The target was a viral histone-like protein from bacteria: MSNSMTKSQIEDHISRETGVPKKTVKEIMAKLAELAYREAKNQFTVAGLGKLVLVDRPARTGRNPRTGEEIQIPAKKAVKFRLSKACKDEVLKQAGE

The starting design was an 85-residue minibinder: SKEEKKLIKKIIKLLKKLKKLKKIMDKLDDLLVMMIFKGDPKGYKAVDKVADGVFDLMDDVKFEIEDLKEDAGVDIKIDFDAYLQ

The site on the target consisted largely of strands and loops rich in basic residues. Binder helix 1 lay against the target segment from Arg60 to Ile73, while helix 2 presented aspartates to target Arg57, Lys76, Lys80 and Arg82. All structures and binding outcomes described here were computed, not measured.

Round 1 tested Asp29→Glu/Asp52→Pro in the binder. Asp29 had formed a salt bridge with target Arg60 and touched Ile73; Asp52 had paired with target Arg57 and Lys76. The mutant was classified as affinity-reducing in the prediction. No reliable binding pose emerged, possibly because proline both removed a charge and disturbed helix 2.

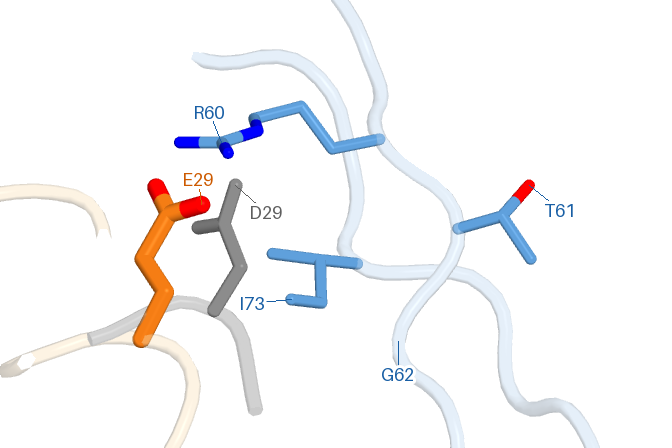
Asp29→Glu is shown near target Arg60 and Ile73, with the old side chain gray, the new one orange and target residues blue. Only one of the repeated predictions is pictured each time, with dashes for its possible hydrogen bonds; the text counts only contacts that most of the models share.

Round 2 tested Ala51→Glu/Phe55→Glu. Ala51 had grazed target Arg57, and Phe55 had rested on target Val55, Asp56 and Arg57. In this variant, the predicted interaction was preserved. Both glutamates paired with target Arg60, and Glu55 also with Arg57, but binder Asp48 and Asp52 lost their bridges to Arg57. Charge pairing seemed mostly to have been redistributed. As with every tie, the substitutions were not retained.

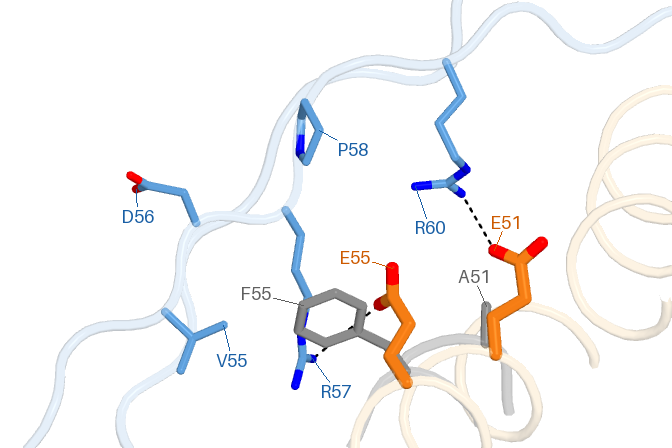
Ala51→Glu/Phe55→Glu is shown with target Val55, Arg57 and Arg60.

Round 3 introduced Asp30→Trp/Asp67→Glu/Asp71→Trp, replacing residues that had only brushed target Arg63, Lys88 and Lys85, respectively. Per the model, this probably did not alter affinity. Glu67 paired with target Lys88, Trp71 lay against Lys85, and Trp30 grazed Pro65, suggesting that these peripheral contacts offered little net benefit.

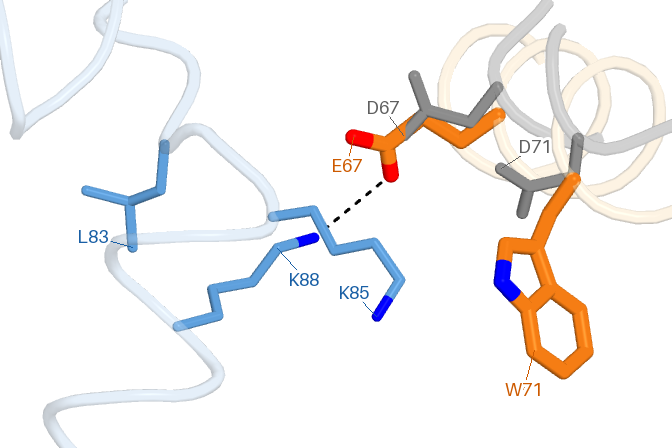
Asp67→Glu/Asp71→Trp is shown with target Lys85 and Lys88.

Round 4 tried Asp30→Thr/Met34→Ile. Asp30 had scarcely reached target Arg63, and Met34 had no consistent partner. What the pair did to predicted binding was leave it about as it was. Ile34 met target Pro65 while Thr30 made no lasting contact, apparently too small an exchange to matter.

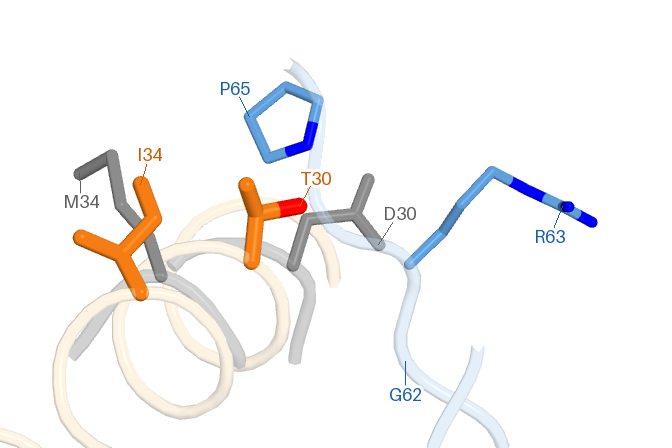
Asp30→Thr/Met34→Ile is shown with target Arg63 and Pro65.

Round 5 combined Tyr44→Thr/Asp48→Phe/Asp59→Glu. Tyr44 had skimmed target Ile73 and Pro74. Asp48 had paired with target Arg57 and Lys76, and Asp59 with target Lys80 and Arg82. The result was predicted to be a poorer binder than the working design. It could not be placed confidently on the target, so no contacts explained the loss, although removing the charge of Asp48 was a plausible contributor.

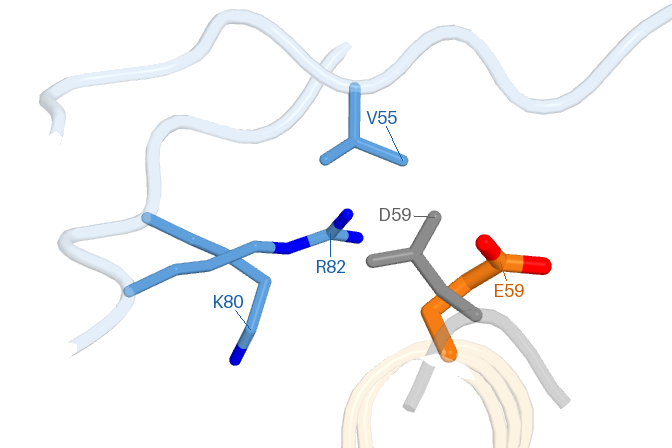
Asp59→Glu is shown with target Val55, Lys80 and Arg82.

Round 6 tested Asp29→Gln/Val33→Tyr/Asp52→Glu. Val33 had nestled against target Gly62, Arg63, Asn64, Ile71 and Ile73, while the aspartates had bridged to target Arg60, Arg57 and Lys76. Against the working design, the variant lost on predicted affinity. It had no dependable pose, and the effects of lost charge and added bulk could not be separated.

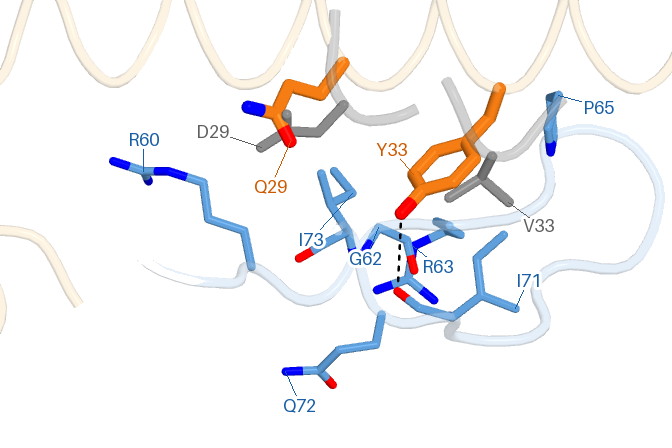
Asp29→Gln/Val33→Tyr is shown with target Arg60, Gly62, Ile71 and Ile73.

Round 7 made Asp29→Tyr/Val33→Trp, replacing the partner of target Arg60 and the valine beside target Gly62 and Ile71. The computed classification was affinity-neutral. Tyr29 lay against target Arg60 and hydrogen-bonded to the backbone of Pro58, while Trp33 touched only Gly62. New contacts, including one between binder Phe37 and target Pro65, may have offset the lost salt bridge and packing.

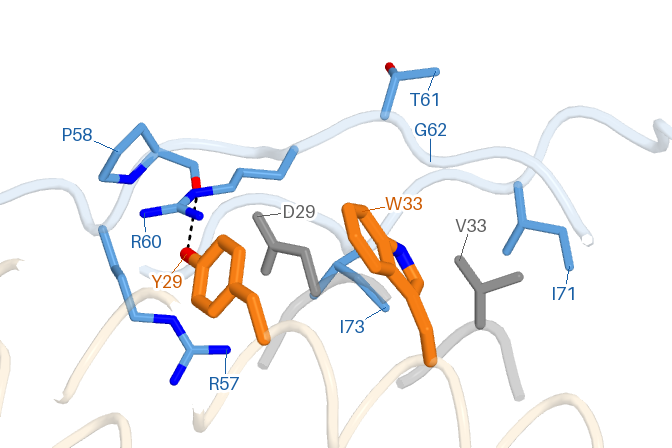
Asp29→Tyr/Val33→Trp is shown with target Pro58, Arg60 and Gly62.

Round 8 tested Val33→Ala alone, at the position facing target Gly62 to Asn64, Ile71 and Ile73. In this variant, the modelled interaction was strengthened, and it became the working design. Ala33 kept contact with target Gly62, Arg63 and Ile71, and binder Asp56 and Asp59 gained bridges to target Arg57 as Asp48 lost its own. A methyl group may have let the helices settle more favorably against the target, although the tie with tryptophan in round 7 argued against a simple size rule.

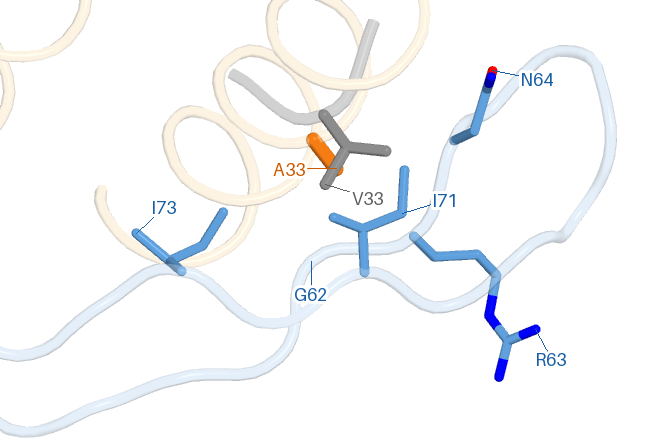
Val33→Ala is shown with target Gly62, Arg63 and Ile71.

Round 9 introduced Ala33→Met/Phe55→Trp. Ala33 had touched target Gly62, Arg63 and Ile71, and Phe55 had lain against target Arg57 and Arg60. Per the model, the pair probably lowered affinity sharply. Met33 met target Gly62 and Ile73, and Trp55 hydrogen-bonded to the backbone of target Asp56. Binder Asp30 lost its hydrogen bond to the target Arg63 backbone, suggesting that the added bulk displaced helix 1.

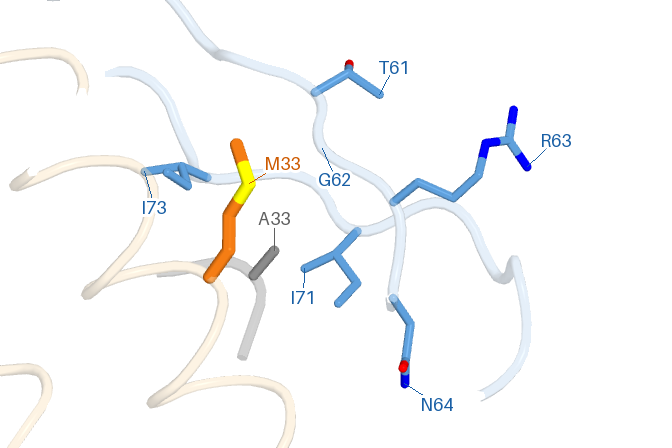
Ala33→Met is shown with target Gly62, Arg63, Ile71 and Ile73.

Round 10 tested Phe63→Ala, removing a ring that had rested on target Arg82. Its predicted effect was to leave binding essentially unchanged. Ala63 had no stable partner, and other helix 2 contacts rearranged, so the phenyl ring appeared dispensable.

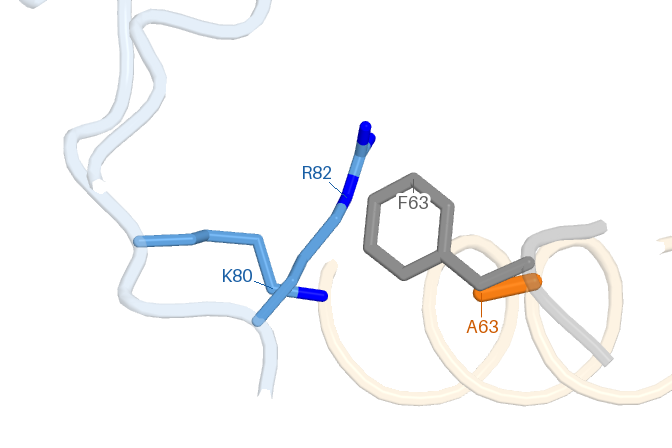
Phe63→Ala is shown with target Lys80 and Arg82.

Round 11 combined Asp30→Leu/Ile36→Glu/Asp59→Ser. Asp30 had hydrogen-bonded to the target Arg63 backbone, Ile36 had touched target Ile71, and Asp59 had paired with target Arg57. The variant was expected to be a far poorer binder than the working design. Leu30, Glu36 and Ser59 touched target Pro65, Ile71 and Lys80, respectively, but binder positions 56 and 59 no longer bridged to Arg57. Both that loss and the carboxylate beside nonpolar Ile71 may have been costly.

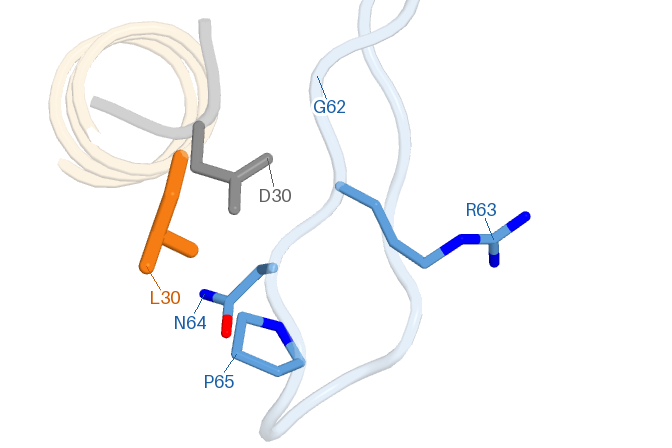
Asp30→Leu is shown with target Arg63 and Pro65.

Round 12 tried Asp30→Tyr/Ile36→Tyr/Phe63→Glu, at positions that had contacted target Arg63, Ile71 and Arg82, respectively. Against the working design, the variant tied on predicted affinity. Tyr30 met target Pro65, Tyr36 stayed on Ile71, and Glu63 paired with Arg82. These contacts perhaps compensated for the hydrogen bond that Asp30 had supplied.

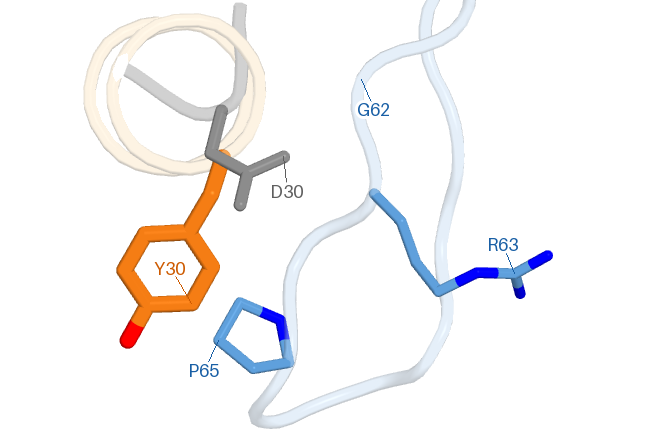
Asp30→Tyr is shown with target Gly62, Arg63 and Pro65.

Round 13 tested Ala33→Gln/Asp56→Glu. Ala33 had sat against target Gly62, Arg63 and Ile71, and binder Asp56 had bridged target Arg57 and Lys80. The prediction classified this mutant as strongly affinity-reducing. No trustworthy pose was available to explain why, but a longer, polar side chain may have fitted poorly in the alanine's place.

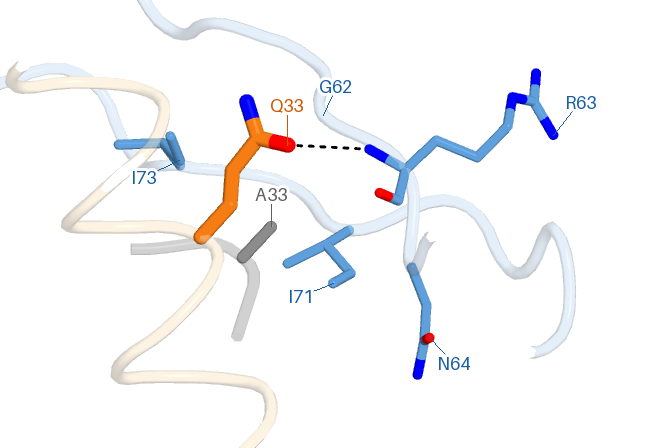
Ala33→Gln is shown with target Gly62, Arg63 and Ile71.

Round 14 introduced Ile36→Tyr/Phe37→Gln/Phe55→Leu. Ile36 had touched target Ile71, Phe37 target Asn64 and Thr67, and Phe55 target Arg57 and Arg60. In this variant, the predicted interaction was strengthened, and all three substitutions entered the working design. Gln37 hydrogen-bonded to target Asn64 and the Glu69 backbone, while Tyr36 stayed on Ile71 and Leu55 on Arg57. An amide plausibly suited these polar groups better than a phenyl ring, though its contribution was not isolated.

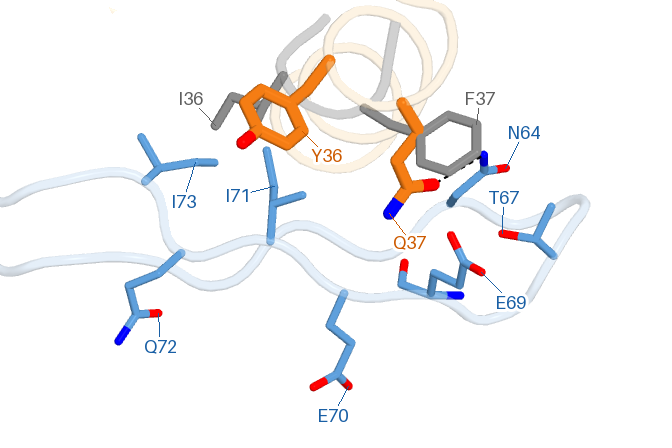
Ile36→Tyr/Phe37→Gln is shown with target Asn64, Glu69 and Ile71.

Round 15 tested Met25→Leu/Phe63→Trp. Met25 had touched target Arg60, and Phe63 target Lys80 and Arg82. Per the model, the pair probably boosted affinity, and both were carried forward. Leu25 remained on Arg60, Trp63 extended its packing to target Val53, and binder Asp56 and Asp59 gained polar contacts with Lys80. The larger ring may have covered more nonpolar surface, although leucine could also have contributed.

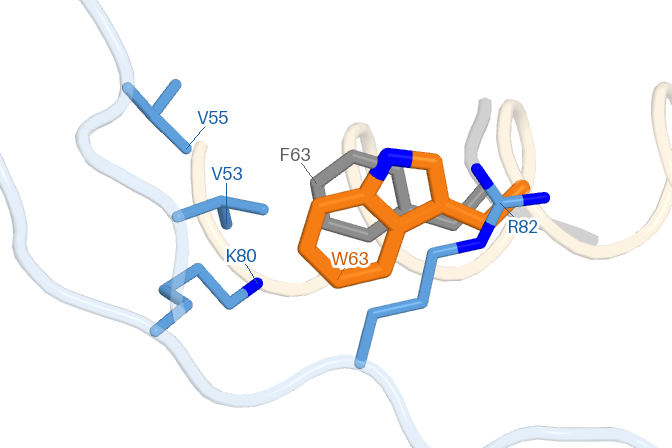
Phe63→Trp is shown with target Val53, Lys80 and Arg82.

Round 16 made Met34→Arg, where methionine had lain along target Asn64, Pro65 and Arg66. What this did to computed binding was leave it much the same. Arg34 kept the Asn64 contact but brought a positive charge near Arg66. Exposure to solvent may have softened the repulsion.

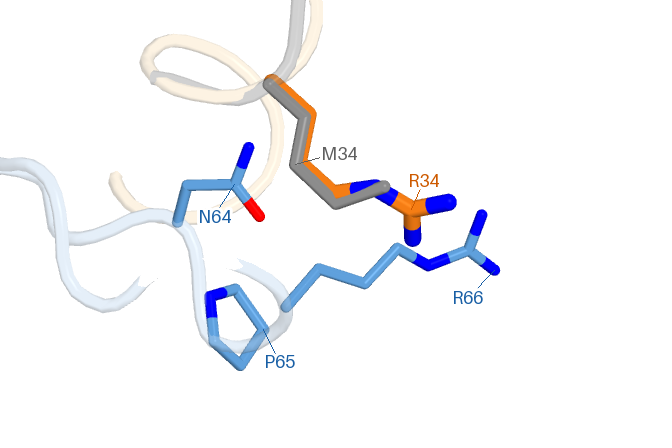
Met34→Arg is shown with target Asn64, Pro65 and Arg66.

Round 17 combined Tyr44→Ile/Asp56→Tyr/Asp67→Tyr. Tyr44 had made only glancing contacts, whereas Asp56 had paired with target Arg57 and Lys80, and Asp67 with target Arg82. The variant was predicted to be a much poorer binder than the working design. Ile44 had no steady partner, and the new tyrosines hydrogen-bonded to target Lys80 and Leu83 through backbone contacts. These probably could not replace the salt bridges, and binder Trp63 also lost contact with target Val53 and Lys80.

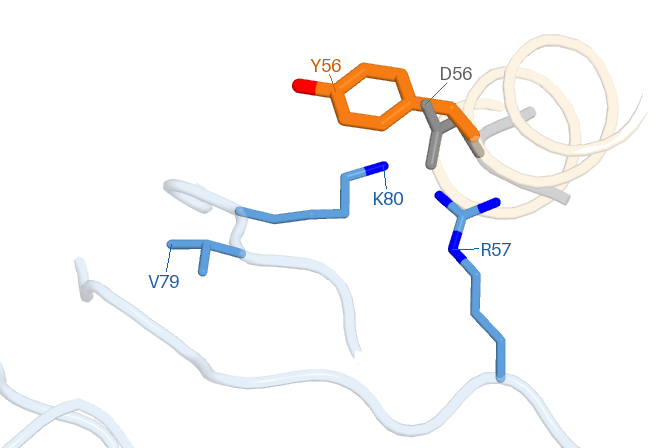
Asp56→Tyr is shown with target Arg57 and Lys80.

Round 18 tested Asp29→Tyr/Trp63→Tyr. Asp29 had paired with target Arg60, and Trp63 had covered target Val53, Lys80 and Arg82. Against the working design, the variant lost heavily on predicted affinity. Tyr29 touched target Arg60 and Ile73 without a salt bridge, binder Lys22 lay near the like-charged Arg60, and Tyr63 did not reach Val53. Since Tyr29 had been tolerated in round 7, the loss may have reflected the smaller ring at 63 or the changed surroundings of position 29.

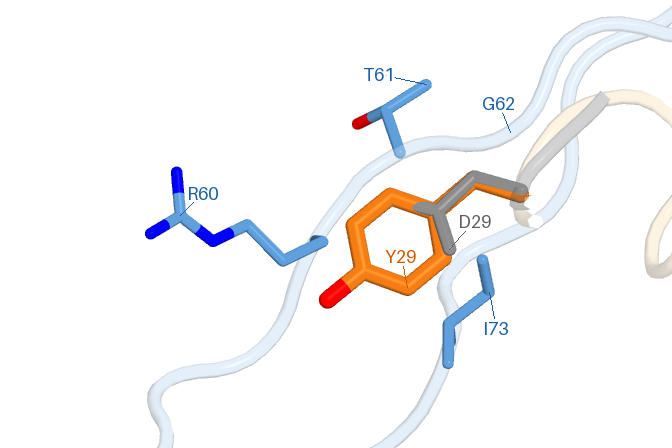
Asp29→Tyr is shown with target Arg60 and Ile73.

The best design overall came from round 15, carried Met25→Leu/Val33→Ala/Ile36→Tyr/Phe37→Gln/Phe55→Leu/Phe63→Trp, and had the sequence: SKEEKKLIKKIIKLLKKLKKLKKILDKLDDLLAMMYQKGDPKGYKAVDKVADGVLDLMDDVKWEIEDLKEDAGVDIKIDFDAYLQ

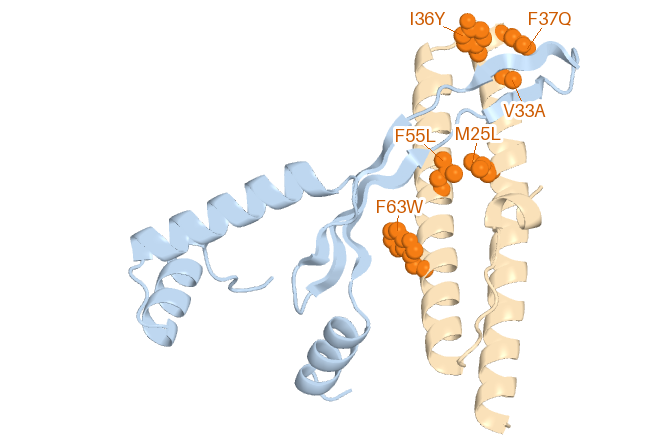
The final complex is shown with the target pale blue, the binder pale orange and side chains that differ from the start as orange spheres.

This design had a confidently modelled interface and was predicted to bind far better than the starting design. On binder helix 1, the predictions favored alanine at 33 against target Gly62 and Ile71, the only gain traced to a single substitution. In combination, they favored a hydrogen-bonding glutamine at 37 beside target Asn64 and Glu69, tyrosine at 36 on target Ile71, and leucine at 25 with the original Asp29 around target Arg60.

On helix 2, they favored keeping aspartates at 48, 52, 56, 59, 60 and 67 opposite target Arg57, Lys76, Lys80 and Arg82, with leucine at 55 and a tryptophan at 63 that reached target Val53. Binder positions 30 and 34 tolerated several side chains. The changes to avoid, each seen only alongside others, were methionine or glutamine in place of Ala33, proline within helix 2, a carboxylate against target Ile71, and neutral replacements for the helix 2 aspartates that paired with this basic surface.